# Antibody Fv design against an XRE family regulator

The target was an XRE family transcriptional regulator from Opitutaceae, possibly a single domain of the protein. The site was largely helical, with short connecting loops.

Target sequence: MPIKKADLRREKICQEVIRLLQEEREQRALSMSEVAWRAGLSQQMVSYVERGLRMPTLDTLLRMADALEINLRKIIRKAEAAADQISVNETTNDS

Starting Fv: VH: EVKLLESGPGLVQPSQTLSLTCTVSGFSHTSPSSSWVRQPPGKGLEWIAAIFGQVQEKYNSALKSRLSINRDTSKSQVFLKMNSLQTEDTAIYFCTRENVKLRQEYWGPGTMVTVSS VL: DIQMTQSPPSLSASLGDKVTITCQASQDIGGSLAWYQQKPGKAPRQLIRYASMLALGTPSRFSGSGSGRDFSFSISNVASEDIASYYCLQFSEEPTFGAGTKLEIK

Structure prediction before any mutation:
């Protein structure tokens, strides 16, 4: 089934947001269990999101960002920049 | 330098509502986590409540129905309310603050609350 | 609730001794355990976070170890300023303290 370029970009942004949140958790030496408890989520939900087994809702992302004491807006901005750089590199073969 | 100072009523009667304020100085740019811990005289420590990020409030499950934690970030203050006080609520009440990224934890000196009829 | 069984409840040591305090969790908490020192009349101070990470300003003679359910805290070369009560705290979910260990110097 073909994937449109816009769909691929949005998927890459979502994956990068999750990766960046995981990186922030690890830098703070916080367990998935502690983040889950702080965020009002189950440990299984945090684990599934980080492992790519569950696409988080915006509410889930906001809860995780609050637990980490980070600004989700800045994370999304970084993720967009990363996805746009990757998309540019992948989309041209004759420029 | 981060400093915390609790203030409260000192002596209260059973069934009344406790209102505690923690004032934080030394400035923080983020919405750091804040917690309340109490210690009855001659006894150990008991965690009571915490607030994380913007609105994530957590309460000791045994006390939850009587507790409310709030903050006013413009005044760098954290508040604890506890309804229906009992003599068993007599304790020193500490506020704490964590900078999770820097792995630093700060405690106030505590305020004594005596619940006596 | 996760219960923390801390032992011993009190401990008497000579200057220069090595002492060890233990905490056992009622269920697996990974490494989500901290150790606190409380000197008489003072607020608690975090010495160790995440089982073995020294907090800022903690002397290197303090150490912690363990994971899962069994945790140890040690003071090597005990000094007179180490007279205090020591508490473990689990924070994998709703935080709970151990009952504490009072350290005295002979």
């Amino acid at each position: 089934m073909p994937i449109k370029k816009a769909d691929l970009r949005r998927e890459k942004i979502c994956q990068e947001v999750i990766r960046l949140l995981q990186e922030e958790r690890e830098q703070r030496a916080l367990s998935m269990s502690e983040v889950a408890w702080r965020a009002g989520l189950s440990q299984q939900m945090v684990s599934y999101v980080e492992r790519g087994l569950r696409m988080p809702t915006l509410d889930t992302l906001l809860r995780m960002a609050d637990a980490l004491e980070i600004n989700l807006r800045k994370i999304i901005r970084k993720a967009e920049a990363a996805a746009d750089q990757i998309s540019v590199n992948e989309t041209t073969n004759d420029s | 330098e981060v400093k915390l100072l609790e203030s409260g009523p000192g002596l209260v009667q059973p069934s009344q509502t406790l209102s505690l304020t923690c004032t934080v100085s030394g400035f923080s740019h983020t919405s750091p986590s804040s917690s309340w811990v109490r210690q009855p005289p001659g006894k150990g420590l008991e965690w009571i409540a915490a607030i994380f990020g913007q609105v994530q409030e957590k309460y000791n499950s045994a006390l939850k129905s009587r507790l409310s934690i709030n903050r006013d970030t413009s005044k760098s203050q954290v508040f604890l309310k506890m309804n229906s006080l009992q003599t068993e609520d007599t304790a020193i009440y500490f506020c704490t603050r964590e900078n999770v990224k820097l792995r630093q934890e700060y405690w106030g000196p505590g305020t004594m609350v005596t619940v006596s009829s | 609730d996760i219960q923390m069984t801390q032992s011993p409840p009190s401990l008497s040591a000579s200057l220069g001794d090595k002492v060890t305090i233990t905490c056992q969790a009622s269920q697996d908490i990974g490494g989500s355990l901290a150790w606190y020192q409380q000197k008489p009349g003072k607020a608690p101070r975090q010495l160790i976070r995440y089982a073995s990470m020294l907090a800022l300003g903690t002397p290197s003679r303090f150490s912690g170890s363990g994971s899962g359910r069994d945790f140890s805290f040690s003071i090597s070369n005990v000094a007179s300023e180490d007279i205090a009560s020591y508490y473990c705290l689990q924070f994998s979910e709703e935080p709970t303290f151990g009952a504490g260990t009072k350290l005295e110097i002979k």

HC and LC mark the binder's heavy and light chains, each numbered sequentially. All structures and binding outcomes here were computed, not measured. Each candidate was compared with its parent, the best design up to that point.

Initially, HC framework, CDR-H2 and CDR-L3 residues surrounded target W37, while HC E98 formed a salt bridge with target R38.

## 1. LC R49G + LC P95I

For predicted binding, LC R49G + LC P95I was harmful, and the parent stayed. Framework R49 had sat near the like charge of target R38, and P95 in CDR-L3 had rested against target W37. The candidate could not be placed reliably. Losing proline's rigidity may have outweighed any relief of repulsion.

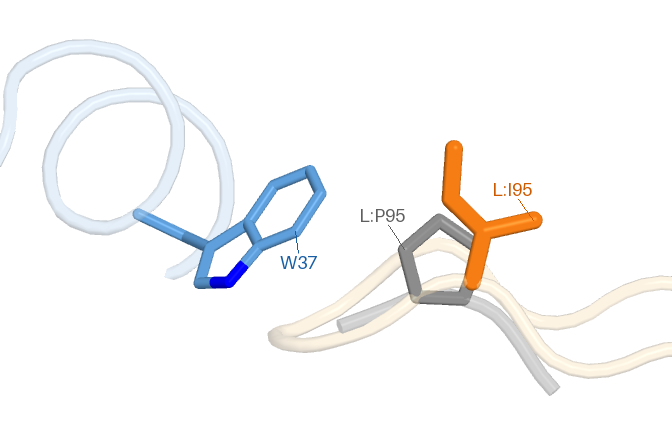
LC P95I beside target W37, with the old side chain gray, the new one orange and target residues blue. Each close-up shows one of several predicted models, with close polar atoms joined by dashes; the description keeps to bonds found in a majority of the models.

## 2. HC F52K + HC K101H

In the model, HC F52K + HC K101H rendered the binder far less sticky, and both were dropped. F52 in CDR-H2 had packed against target W37 and R38, and K101 in CDR-H3 against the similarly charged target R28. No dependable pose emerged, but trading an aromatic ring for a positive charge beside R38 was a plausible cause.

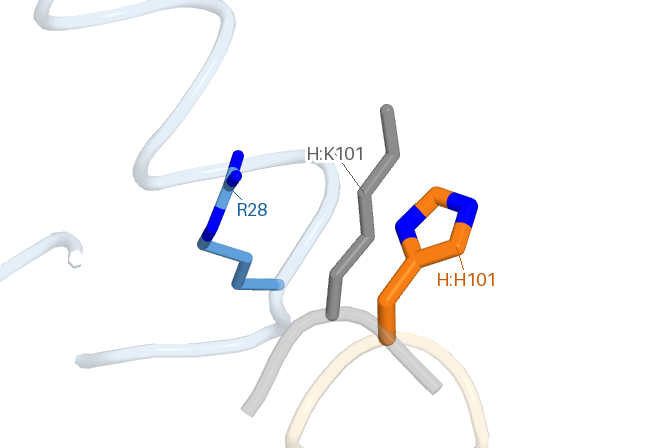
HC K101H near target R28, with the candidate overlaid on the parent's pose.

## 3. LC Y50K

The LC Y50K variant was predicted to bind more strongly and became the parent. In CDR-L2, tyrosine had only grazed target A29. Lysine packed against it, hydrogen-bonded to its backbone and formed a salt bridge with target E34, which probably explained the gain. LC S32 also engaged E34, and the like-charge encounter between HC K101 and target R28 disappeared.

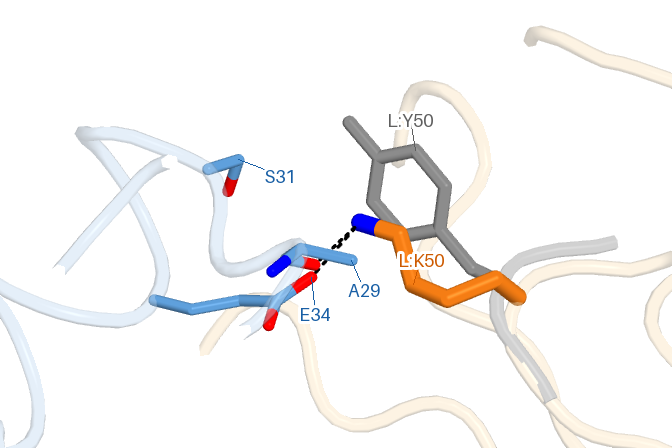
LC Y50K with target A29, S31 and E34.

## 4. HC G53D

HC G53D was very harmful to computed binding and was discarded. The CDR-H2 glycine had lightly touched target D66, whereas aspartate made no lasting contact. A carboxylate was probably unwelcome near the acidic target pair D66 and E69.

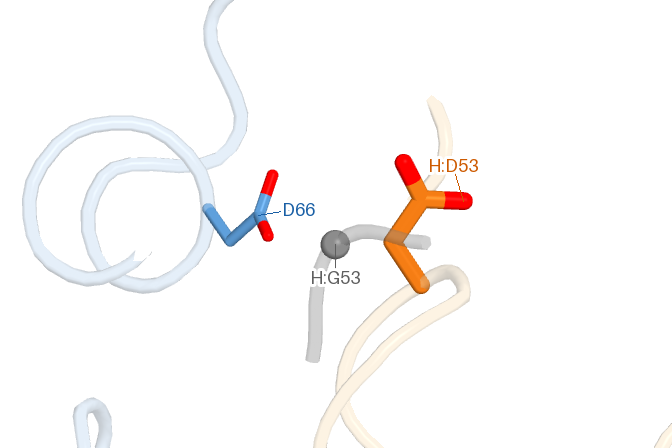
HC G53D and target D66.

## 5. LC F91T + LC E93G

LC F91T + LC E93G made the modelled binder stickier, and both were carried forward. In CDR-L3, threonine hydrogen-bonded to target E34, where phenylalanine had only packed, while glycine gave up most of glutamate's contact with target W37. LC S32 gained a hydrogen bond to target S31. A hydroxyl suits a carboxylate partner, though neither replacement was tested alone.

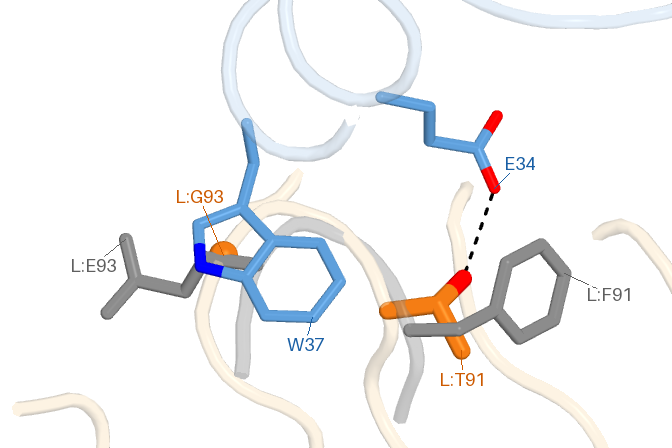
LC F91T + LC E93G with target E34 and W37.

## 6. HC V55A + LC G93D

The HC V55A + LC G93D variant was expected to bind about as strongly as the parent, which was retained. Valine and alanine in CDR-H2 both just brushed target D66. Aspartate added a hydrogen bond to target W37, to no evident net benefit.

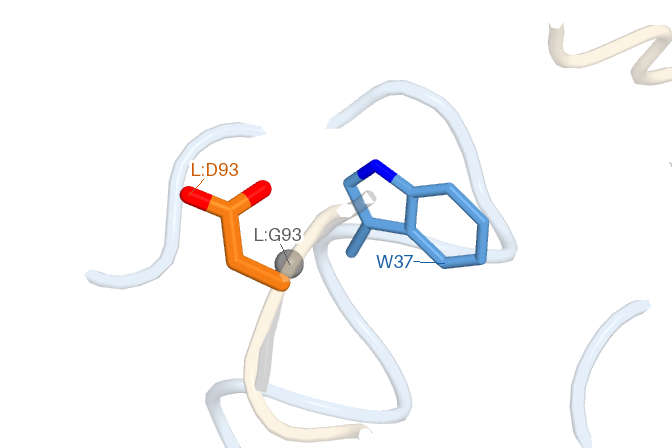
LC G93D next to target W37.

## 7. HC G53H + HC Q54K

For predicted binding, HC G53H + HC Q54K was beneficial, giving a new parent. Histidine packed against target D66 and E69, filling space that glycine had left open. Lysine exchanged glutamine's backbone hydrogen bond with D66 for packing. Together they plausibly complemented this acidic patch, even though LC K50 lost its salt bridge with target E34.

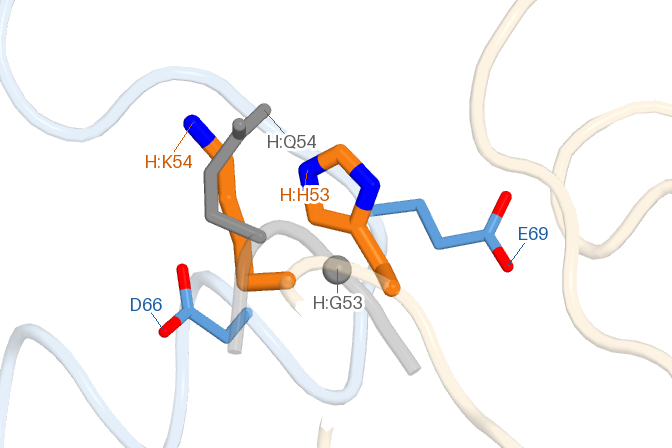
HC G53H + HC Q54K with target D66 and E69.

## 8. HC R103K + LC G93I

HC R103K + LC G93I left the binder much less sticky in the prediction, and neither was kept. In CDR-H3, lysine preserved arginine's hydrogen bond to the target Q27 backbone and its packing on target R28. Isoleucine added packing on target W37. However, HC V100 lost contact with R28, and HC K101 again approached its like charge. The branched isoleucine may have shifted the fit, but the contacts did not fully explain so large a drop.

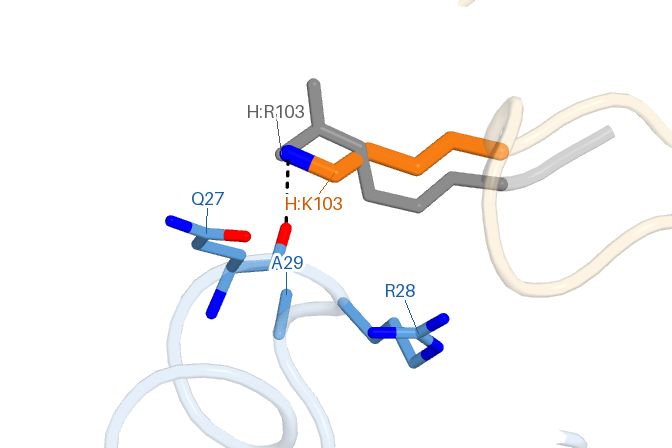
HC R103K alongside target Q27, R28 and A29.

## 9. HC Q56Y + HC V100L + HC R103Q + LC K50Y

The HC Q56Y + HC V100L + HC R103Q + LC K50Y variant appeared in the model to bind more strongly, and it took over as parent. In CDR-H2, where glutamine had skimmed the surface, Y56 packed against target A39, R63 and D66 and hydrogen-bonded to D66. In CDR-H3, the longer L100 kept valine's contacts with target R28 and E69 and added the hydrophobic L30 and L68.

Q103 retained arginine's contacts without putting a positive charge beside R28. The restored LC Y50 lay against target A29 and S31, replacing a lysine that had already lost its salt bridge. Credit could not be divided among the replacements.

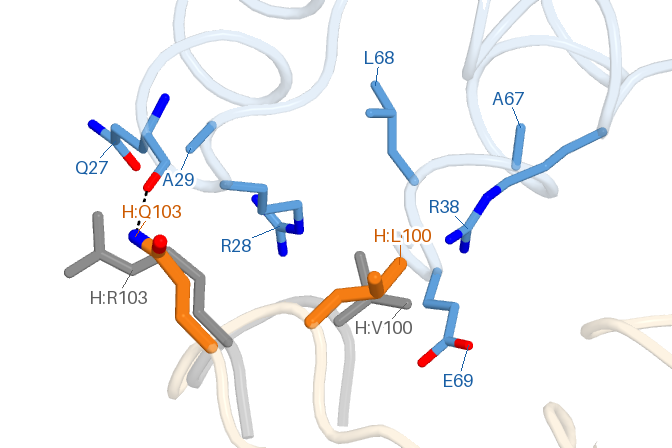
HC V100L + HC R103Q with target residues including Q27, R28, L68 and E69.

## 10. HC Y56D

HC Y56D was inconsequential for computed binding, so tyrosine stayed. Aspartate kept none of its contacts with target A39, R63 and D66, although neighbouring HC V55 now packed on D66. Tyrosine's extensive contacts apparently contributed little that was essential.

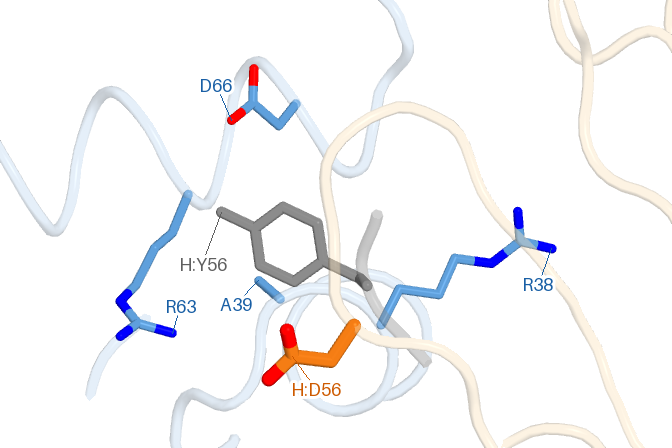
HC Y56D with target R38, A39, R63 and D66.

## 11. LC S32E + LC S92H

LC S32E + LC S92H rendered the modelled binder far less sticky and was set aside. In CDR-L1, glutamate kept serine's hydrogen bond to target S31 but brought a like charge near target E34. In CDR-L3, histidine turned a glancing contact into hydrogen bonding with target S33. Repulsion may have outweighed this, and HC H53 and K54 also lost packing on the acidic patch.

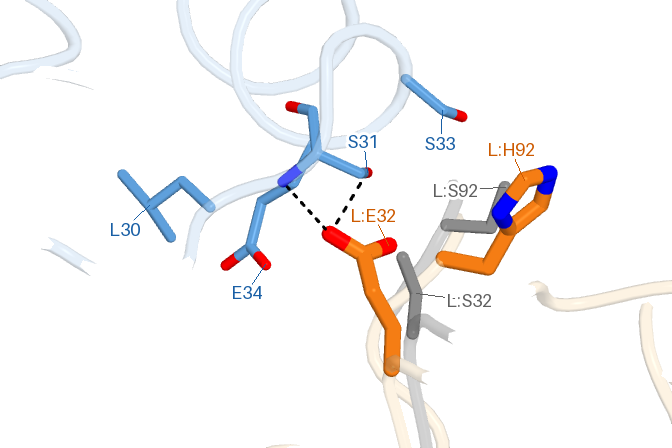
LC S32E + LC S92H with target L30, S31, S33 and E34.

## 12. HC P32R

The HC P32R variant was predicted to bind about as strongly as the parent and was not adopted. Like proline, the CDR-H1 arginine scarcely reached target E69, and the opposite charges formed no salt bridge.

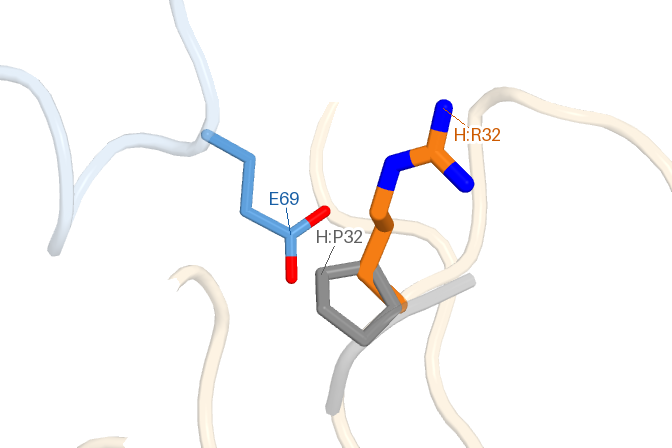
HC P32R near target E69.

## 13. LC S32R + LC G93Y

For expected binding, LC S32R + LC G93Y was severely harmful, and the parent stood. Serine had hydrogen-bonded to target S31, and glycine had sat at the edge of target W37. With no trustworthy pose, the cause was uncertain, though either large side chain could have crowded the interface.

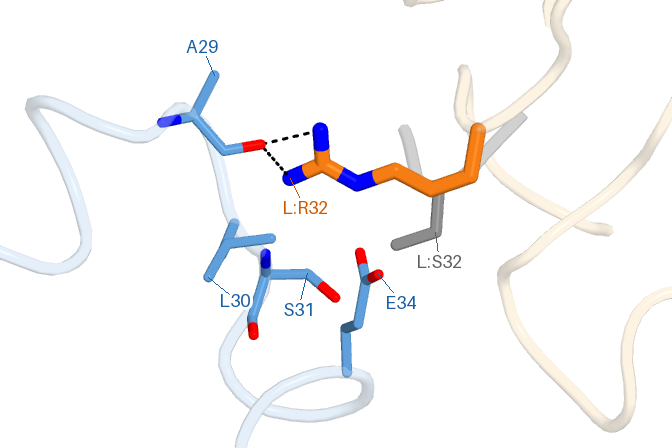
LC S32R with target A29, L30, S31 and E34.

## 14. HC S33Y + HC L100W

HC S33Y + HC L100W made the binder much less sticky by computation, and both were dropped. In CDR-H1, tyrosine lost serine's hydrogen bond to target E69. Tryptophan lay on target Q27 and R28, abandoning leucine's contacts with L30, L68 and E69. HC F52 left target W37, and the salt bridge from HC E98 to target R38 broke, suggesting that the added bulk had displaced the binder.

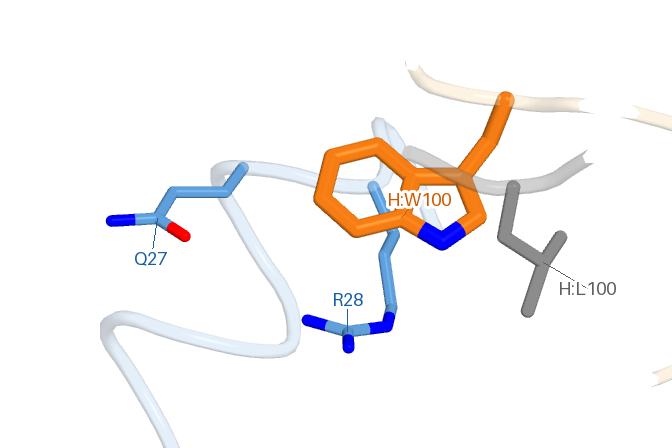
HC L100W by target Q27 and R28, with the parent overlaid on the candidate's pose.

## 15. LC T91K + LC E94D

The LC T91K + LC E94D variant was predicted to bind less strongly, leaving the parent in place. Lysine replaced threonine's hydrogen bond to target E34 with a salt bridge, and aspartate swapped glutamate's packing on target W37 for a hydrogen bond. Meanwhile, HC E98 came near the like charge of E34, and HC K58 lost its packing on target R38, possibly offsetting the new bonds.

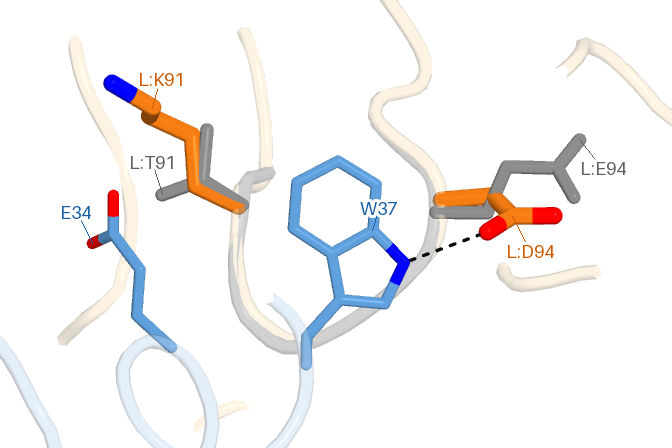
LC T91K + LC E94D with target E34 and W37.

## Final design and target preferences

Candidate 9 was the best overall, with a confidently modelled interface and far better predicted binding than the start. It carried HC G53H + Q54K + Q56Y + V100L + R103Q and LC F91T + E93G.

Final Fv: VH: EVKLLESGPGLVQPSQTLSLTCTVSGFSHTSPSSSWVRQPPGKGLEWIAAIFHKVYEKYNSALKSRLSINRDTSKSQVFLKMNSLQTEDTAIYFCTRENLKLQQEYWGPGTMVTVSS VL: DIQMTQSPPSLSASLGDKVTITCQASQDIGGSLAWYQQKPGKAPRQLIRYASMLALGTPSRFSGSGSGRDFSFSISNVASEDIASYYCLQTSGEPTFGAGTKLEIK

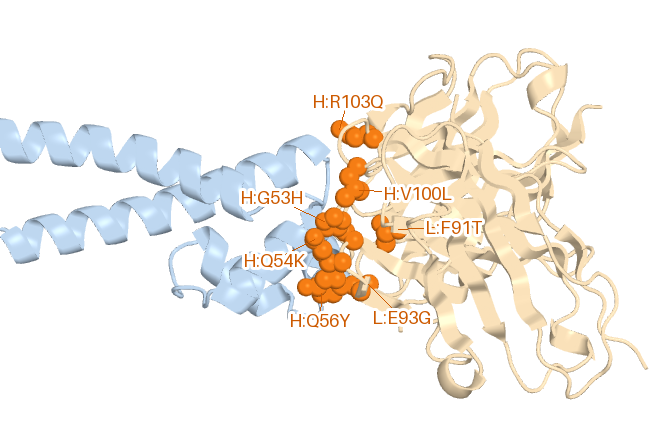
The final complex, with the target pale blue, the binder pale orange and side chains that differ from the start as orange spheres.

The predictions favored keeping target W37 enclosed by HC W47, F52 and K58 and LC E94 and P95, with acidic HC E98 paired to target R38. Near target D66 and E69, they favored histidine and lysine at HC 53 and 54 and a small hydroxyl at HC 33. The best design also placed a medium aliphatic side chain at HC 100 against target L30 and L68, a neutral polar one at HC 103 by target Q27 and R28, and small hydroxyls at LC 32 and 91 for target S31 and E34. HC 32 and 56 appeared tolerant.

The clearest thing to avoid was aspartate at HC 53. Large side chains at LC 32, LC 93 and HC 33, and tryptophan at HC 100, were also disfavored, though only tested in pairs. Extra hydrogen bonds or salt bridges did not reliably improve predicted binding.